Fitting a minibinder to the mixed surface of a bacterial glutaredoxin

This site on a bacterial glutaredoxin sets greasy side chains among charged ones. Two aromatic rings and a proline offer surface to bury, but a cluster of positive charges and an aspartate lie close by, and covering a charge is costly unless something replaces the water around it. Here an 80-residue minibinder meets that surface in a series of script-chosen variants. Every structure and every verdict on binding comes from prediction, with nothing measured.

The target sequence: MDAQEQIREQITQSPVVLYMKGSPAMPQCGFSSTAVQLLRACGVREFVSVNVLESPEIRQGIKDFSNWPTIPQLYVKGEFVGGCDIMREMYASGELQQLLGGLGPN

The starting binder: GLSPEERNRRMRRLARRVVEIARRGNPSRRDRREIRALLREIERLGGMSPYEAVEYVSDEDDDLTPEEIEELLELAMAYP

The predicted pose of the binder on its target:
Amino acid sequence: MDAQEQIREQITQSPVVLYMKGSPAMPQCGFSSTAVQLLRACGVREFVSVNVLESPEIRQGIKDFSNWPTIPQLYVKGEFVGGCDIMREMYASGELQQLLGGLGPN
Amino acid sequence: GLSPEERNRRMRRLARRVVEIARRGNPSRRDRREIRALLREIERLGGMSPYEAVEYVSDEDDDLTPEEIEELLELAMAYP
């Protein structure tokens, strides 16, 4: 299965999908750690995460898919929201909380 | 304008140069000016915020330390 098709399937598995370095229990980059913290601060207790360090194909593929070159990347209801900086800005404004209110896996 | 491929190659070269300077440790005033200029060019080429430019650089080299990333953020964010 090519990376683009796999990514399309992954982002529909849950209302909230985060592509990150490491896992939510053990983030391997400060930017990924921040993204996890922001989701939790918005009340998202459980979400799907994809550890890009485990697959170079997905790591490059997600950048191609979103046309955005950084990790982490947040997807909500199948749509690319942004990376760490956008999540930070949306949290500061209250927009991230509004977007994520009541969401979680399925 | 640059093709997407040419832009990406240029951005990668700039990011590698930032990493090269940052890895020396204890950057001089001259080094800090060069890093800021490189980050600014990454911002312009990629259409990204200063914070996002550091995200980009950190993604090009998984071995940057938290201290090095913090220094890059300070340089990028102090230079509007």
């Amino acid at each position: 299965m090519d990376a683009q098709e796999q990514i399309r399937e992954q982002i529909t598995q849950s209302p909230v999908v985060l592509y990150m370095k490491g896992s939510p229990a053990m983030p391997q980059c400060g930017f990924s750690s921040t993204a996890v913290q922001l989701l939790r601060a918005c009340g998202v207790r459980e979400f799907v995460s994809v550890n890009v360090l485990e697959s170079p194909e997905i790591r490059q593929g997600i950048k191609d898919f979103s046309n955005w070159p950084t990790i982490p990347q947040l997807y909500v209801k199948g749509e690319f929201v942004g990376g760490c900086d956008i999540m930070r800005e949306m949290y500061a404004s209250g927009e991230l909380q509004q977007l994520l209110g009541g969401l979680g896996p399925n | 304008g640059l093709s997407p491929e040419e832009r990406n190659r240029r951005m990668r070269r700039l990011a590698r140069r930032v990493v090269e300077i940052a890895r020396r440790g204890n950057p001089s005033r001259r080094d800090r000016r060069e890093i800021r200029a490189l980050l600014r060019e990454i911002e312009r080429l990629g259409g990204m915020s200063p914070y996002e430019a550091v995200e980009y650089v950190s993604d090009e080299d998984d071995d940057l330390t938290p201290e090095e990333i913090e220094e890059l953020l300070e340089l990028a964010m102090a230079y509007p």

The binder starts out touching the target mostly through its third helix and the loops on either side. Each variant is compared with the parent sequence, meaning the best design up to that point.

The first variant changes asparagine 8 to arginine, tyrosine 56 to alanine and aspartate 59 to glutamate. Asn8, in the first helix, has no lasting contact with the target. In the third helix, Tyr56 rests on target Pro69 and Thr70, while Asp59 forms salt bridges with target Lys21, Arg59 and Lys63. The result is a better predicted binder and becomes the parent sequence. Arg8 stays out of the interface, Ala56 only grazes Thr70, and Glu59 keeps the salt bridges while also lying against Lys63. Its extra reach may help, but the three replacements arrive together and none can claim the gain.

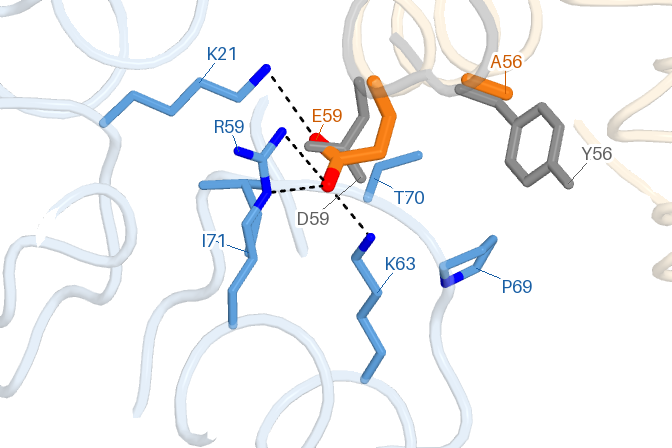
Aspartate 59 to glutamate and tyrosine 56 to alanine, with old side chains gray, new ones orange, and target residues including Lys21, Arg59, Lys63, Pro69 and Thr70 blue. Throughout, dashed lines are the polar contacts of just the one model drawn; the text goes by what most predictions agree on, which may be fewer bonds.

Next come tyrosine 51 to arginine, glutamate 52 to threonine and valine 54 to methionine, all in the third helix. Tyr51 nestles against target Phe31, Cys84, Asp85 and Arg88, Glu52 against target Trp68 and Asp85, and Val54 against Phe31. This is a far poorer predicted binder, with no reliable placement on the target. Putting a positive charge near Arg88 is one possible cause among several.

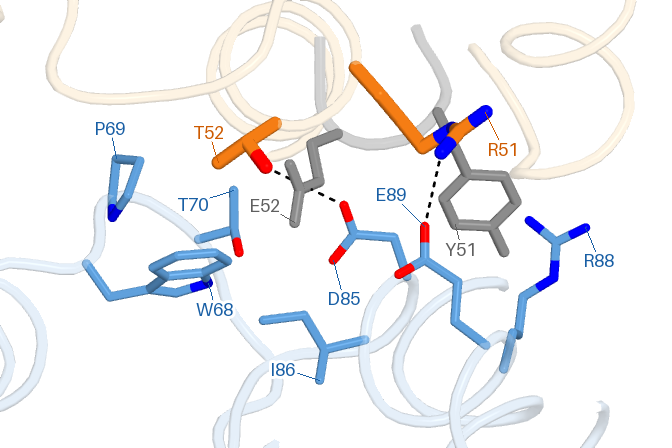
Tyrosine 51 to arginine and glutamate 52 to threonine, near target Trp68, Asp85 and Arg88.

Changing glutamate 52 to aspartate shortens a side chain that leans on target Trp68 and sits close to the like charge of target Asp85. Predicted binding is much poorer. Asp52 keeps both neighbours, but binder Met48 loses target Pro69, and binder Glu55 loses its packing and hydrogen bond with target Cys84. The shorter acid seems to unsettle nearby contacts without relieving the repulsion.

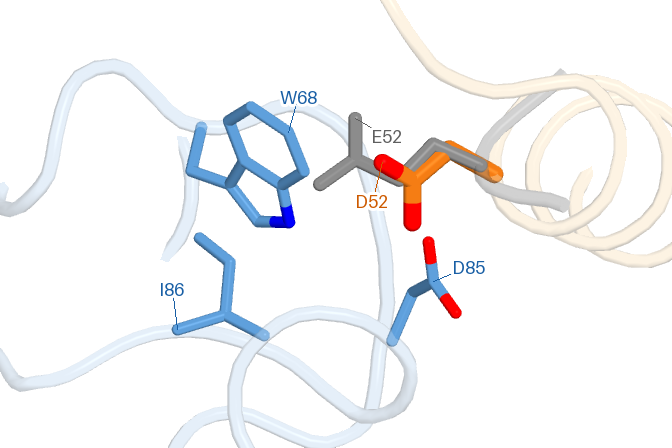
Glutamate 52 to aspartate, with target Trp68, Asp85 and Ile86.

Alanine 56 to tyrosine restores the original ring where the parent sequence only brushes target Thr70. The variant is about as good a predicted binder, so Ala56 stays. Tyr56 again covers target Pro69 and Thr70. Binder Glu55 regains a hydrogen bond to the backbone of target Asp85, while the backbone of binder Ser58 loses one to target Lys21. The ring appears dispensable, suggesting that the earlier gain comes from Arg8, Glu59 or both.

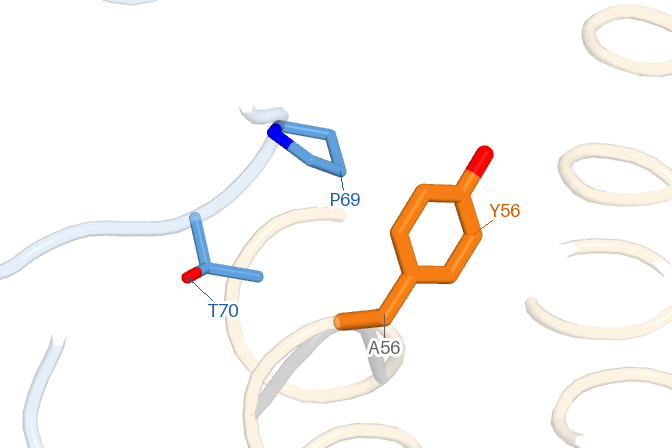
Alanine 56 to tyrosine, beside target Pro69 and Thr70.

Another variant combines tyrosine 51 to glutamine, glutamate 52 to aspartate and glutamate 59 to serine. The old residues span the target from Phe31, Trp68 and Asp85 to the positive cluster of Lys21, Arg59 and Lys63. It is a much poorer predicted binder, and its position is uncertain. Asp52 is already harmful alone, and removing a ring and a complementary charge probably adds to the damage.

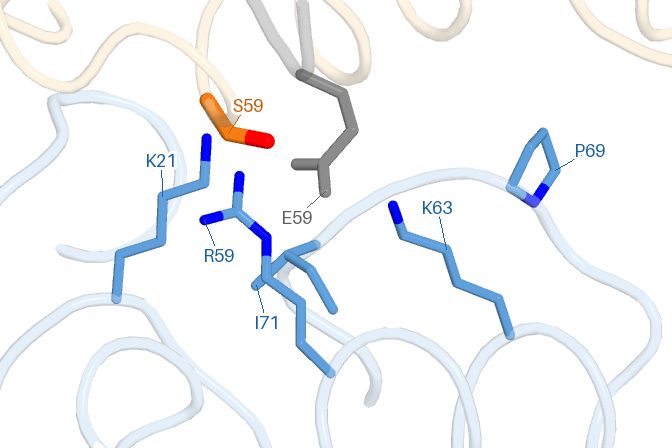
Glutamate 59 to serine, overlaid on the earlier design's pose near target Lys21, Arg59 and Lys63.

Alanine 56 to glutamate puts an acid at the position that skims target Thr70. A far poorer predicted binder results, with no dependable bound arrangement. Since both alanine and tyrosine are tolerated, charge is a likelier problem than size: a carboxylate may lose water here without gaining a good partner.

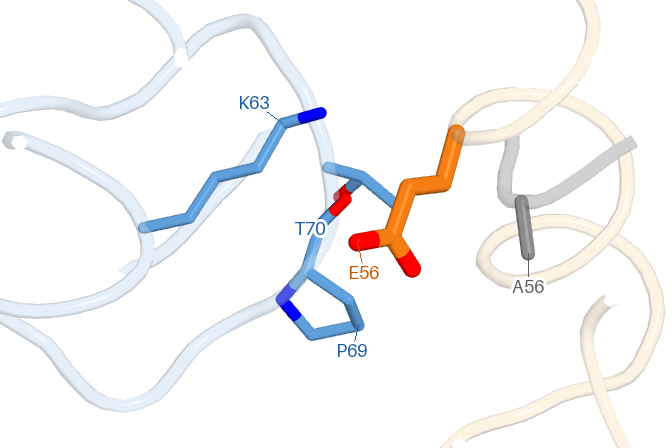
Alanine 56 to glutamate, overlaid on the earlier design's pose near target Lys63, Pro69 and Thr70.

Glutamate 52 to tyrosine trades the acid beside target Trp68 and Asp85 for a neutral ring. This makes a much poorer predicted binder. Tyr52 keeps those neighbours and adds target Pro69 and Thr70, while binder Met48 leaves Pro69. The ring may be taking space that the binder's loop needs, so a residue can touch more of the target while the design suffers.

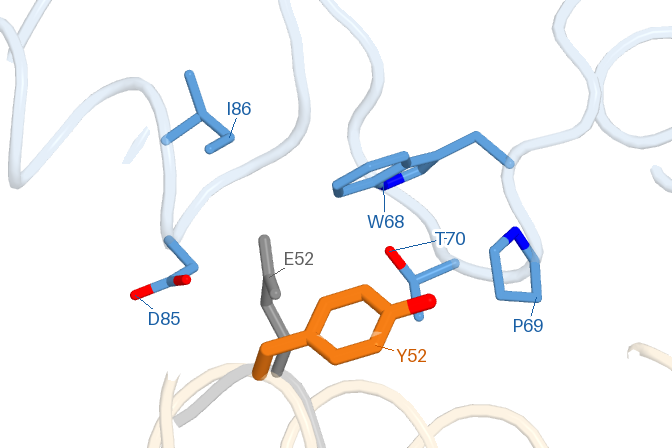
Glutamate 52 to tyrosine, among target Trp68, Pro69, Thr70 and Asp85.

Tyrosine 51 to leucine, glutamate 55 to glutamine and aspartate 62 to asparagine are tried together. Tyr51 and Glu55 both touch target Phe31 and Cys84, and Glu55 hydrogen bonds to the Cys84 backbone. Asp62, in the loop after the third helix, pairs with target Lys21 and Arg59. The combination is a far poorer predicted binder that cannot be placed with confidence. Neutralizing two acids and removing a ring could each contribute.

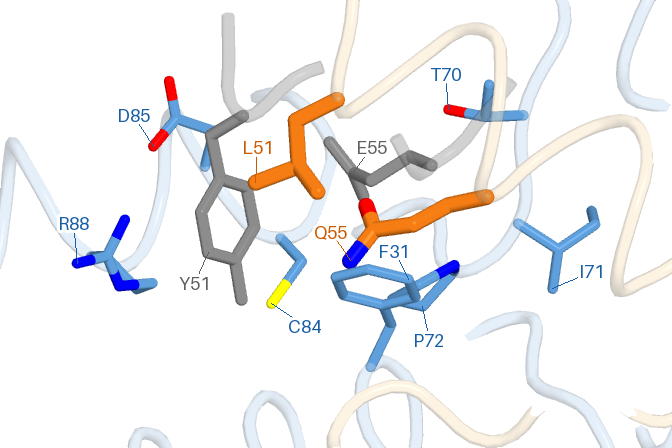
Glutamate 55 to glutamine and tyrosine 51 to leucine, overlaid on the earlier design's pose near target Phe31, Thr70, Cys84 and Asp85.

Tyrosine 51 to phenylalanine removes just a hydroxyl from the ring lying against target Phe31, Cys84, Asp85 and Arg88. The variant is a much poorer predicted binder, with no trustworthy complex. The hydroxyl may suit this charged neighbourhood, though Tyr51 shows no specific hydrogen bond that would explain so large a loss.

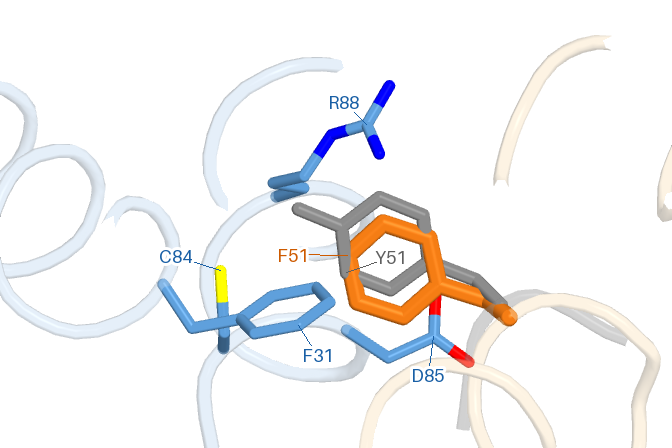
Tyrosine 51 to phenylalanine, with target Phe31, Cys84, Asp85 and Arg88.

In the loop before the third helix, methionine 48 to leucine alters a contact with target Pro69. This is a better predicted binder, and Leu48 joins the parent sequence. Leucine reaches target Trp68 as well as Pro69, and binder Met11 now meets Pro69 too. Binder Glu55 exchanges its hydrogen bond to target Cys84 for bonds to target Thr70 and the Asp85 backbone. A branched, less flexible side chain plausibly seats this nonpolar patch more snugly.

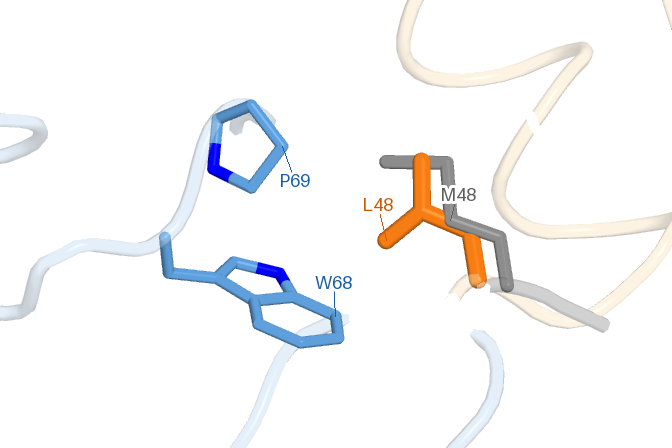
Methionine 48 to leucine, against target Trp68 and Pro69.

Valine 19 to alanine trims a first-helix residue with no regular target contact. It gives a better predicted binder and is carried forward. Ala19 also stays clear of the target, and binder Glu59 loses a contact with target Ile71. The contacts do not explain the gain, though alanine's preference for helices could play a part.

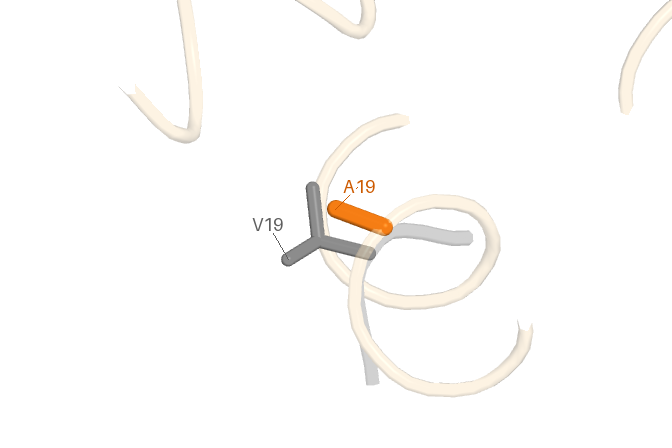
Valine 19 to alanine, with no target residue near enough to draw.

The next variant joins tyrosine 51 to phenylalanine, valine 54 to alanine and aspartate 62 to proline. Tyr51 and Val54 help cover target Phe31, and Asp62 pairs with target Lys21 and Arg59. Predicted binding is far poorer, and no clear placement emerges. Phe51, damaging alone in an earlier parent sequence, may be enough to account for this.

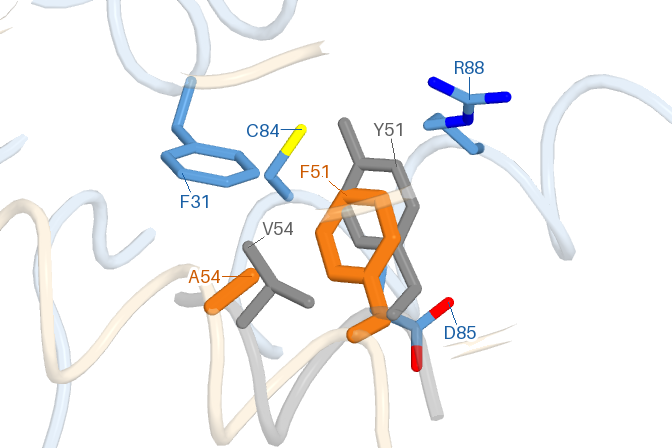
Tyrosine 51 to phenylalanine and valine 54 to alanine, near target Phe31, Cys84, Asp85 and Arg88.

Serine 49 to asparagine changes a loop residue that hydrogen bonds to target Asp85. The outcome is a much poorer predicted binder with an unresolved position. Asparagine can also donate hydrogen bonds, but its larger amide probably cannot copy the geometry of serine's hydroxyl.

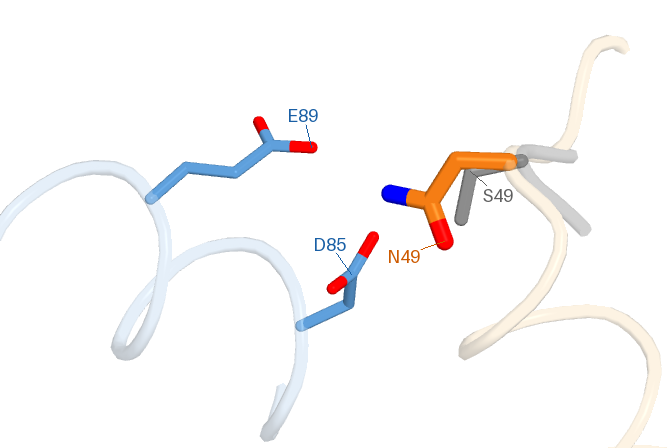
Serine 49 to asparagine, overlaid on the earlier design's pose near target Asp85 and Glu89.

Leucine 48 to tyrosine brings a ring to the loop contact with target Trp68 and Pro69. This variant is a far poorer predicted binder. Tyr48 hardly reaches Pro69, binder Met11 loses that proline, and binder Glu55 loses its hydrogen bonds to target Thr70 and Asp85. A spot that accepts methionine and leucine seems unable to seat a broad, rigid ring.

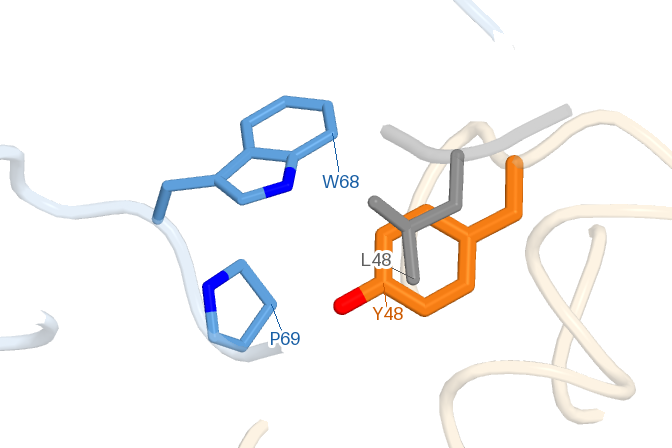
Leucine 48 to tyrosine, beside target Trp68 and Pro69.

Serine 58 to proline affects a third-helix residue resting on target Phe31. It yields a much poorer predicted binder, without a convincing bound structure. Proline lacks the backbone NH that a helix uses for hydrogen bonding, so it may distort the stretch carrying binder Glu59 and Asp62.

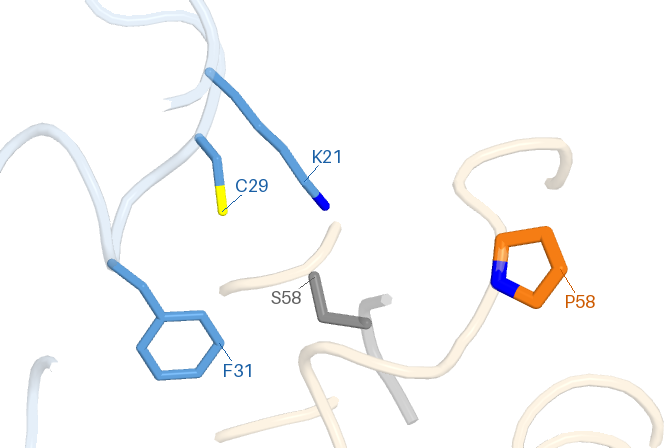
Serine 58 to proline, overlaid on the earlier design's pose near target Lys21, Cys29 and Phe31.

Glutamate 52 to arginine reverses the charge that lies against target Trp68 and Asp85. The result is a far poorer predicted binder. Arg52 does form a salt bridge with Asp85, but binder Met11 loses target Pro69, binder Leu48 loses Trp68, and binder Glu55 loses its hydrogen bond to target Thr70. As with aspartate and tyrosine here, the cost appears to fall on neighbouring contacts.

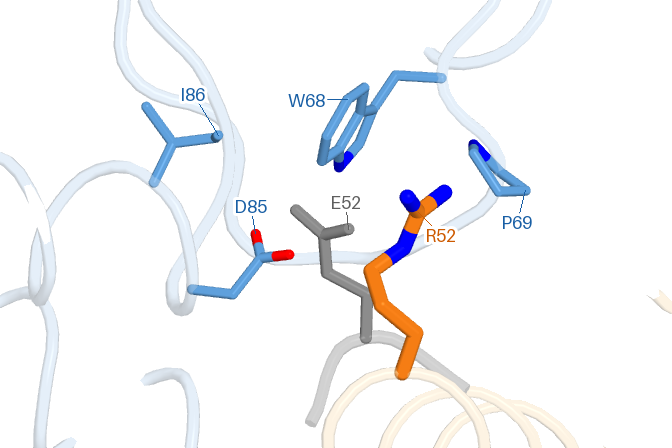
Glutamate 52 to arginine, with target Trp68, Pro69, Asp85 and Ile86.

Aspartate 62 to phenylalanine swaps the loop acid paired with target Lys21 and Arg59 for a nonpolar ring. Predicted binding becomes much poorer, and the binder has no secure placement. The likely cause is that phenylalanine cannot form those salt bridges.

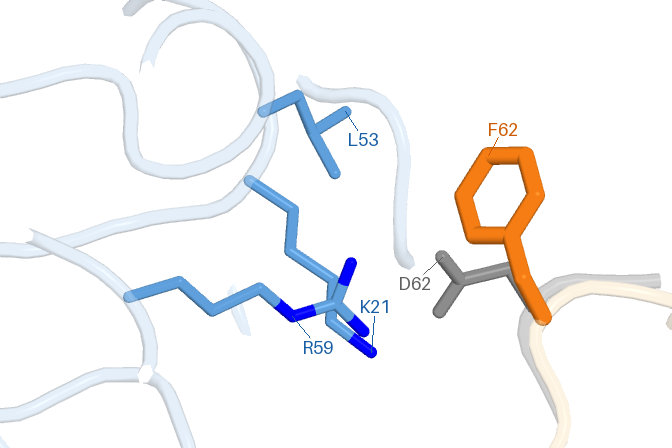
Aspartate 62 to phenylalanine, near target Lys21, Leu53 and Arg59.

Aspartate 62 to tryptophan offers the same partners, target Lys21 and Arg59, a larger ring. It too is a far poorer predicted binder with no reliable pose. Aromatic faces can attract cations, but here that seems a weak substitute for a negative charge.

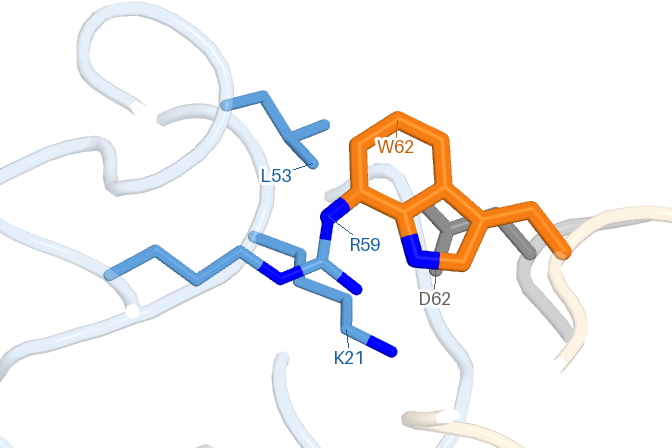
Aspartate 62 to tryptophan, near target Lys21, Leu53 and Arg59.

Serine 58 to arginine puts a long, positive side chain where a small one touches target Phe31. This is a much poorer predicted binder, and how it would sit is unclear. Crowding and repulsion from nearby target Lys21 are both plausible reasons.

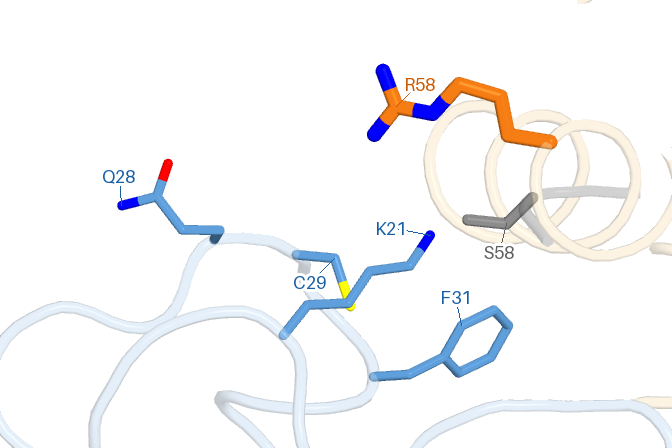
Serine 58 to arginine, overlaid on the earlier design's pose near target Lys21, Gln28, Cys29 and Phe31.

The best design overall carries asparagine 8 to arginine, valine 19 to alanine, methionine 48 to leucine, tyrosine 56 to alanine and aspartate 59 to glutamate. It is a far better predicted binder than the start, with a confidently modelled interface.

Its sequence: GLSPEERRRRMRRLARRVAEIARRGNPSRRDRREIRALLREIERLGGLSPYEAVEAVSEEDDDLTPEEIEELLELAMAYP

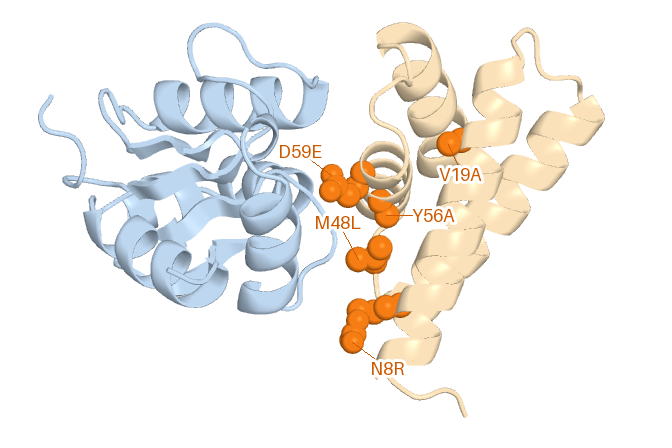
The whole final complex, with the target pale blue, the binder pale orange and side chains that differ from the start as orange spheres.

For this target, the predictions favor acids at binder positions 59 and 62, facing target Lys21, Arg59 and Lys63. Binder Tyr51, Val54, Glu55, Ser58 and Ile69 surround target Phe31, and Glu55 also hydrogen bonds to target Thr70 and the Asp85 backbone. Within that group, single replacements support tyrosine, hydroxyl included, at 51 and a small residue compatible with a helix at 58. Toward target Trp68, Pro69 and Asp85, the favored set is leucine at 48, serine at 49 and glutamate at 52, despite the nearby like charge.

Position 56 can be alanine or tyrosine, but the predictions argue against glutamate there, against rings at 48, 52 and 62, and against proline or arginine at 58. They also disfavor gaining a salt bridge or extra packing at one position when the surrounding contacts are lost in exchange.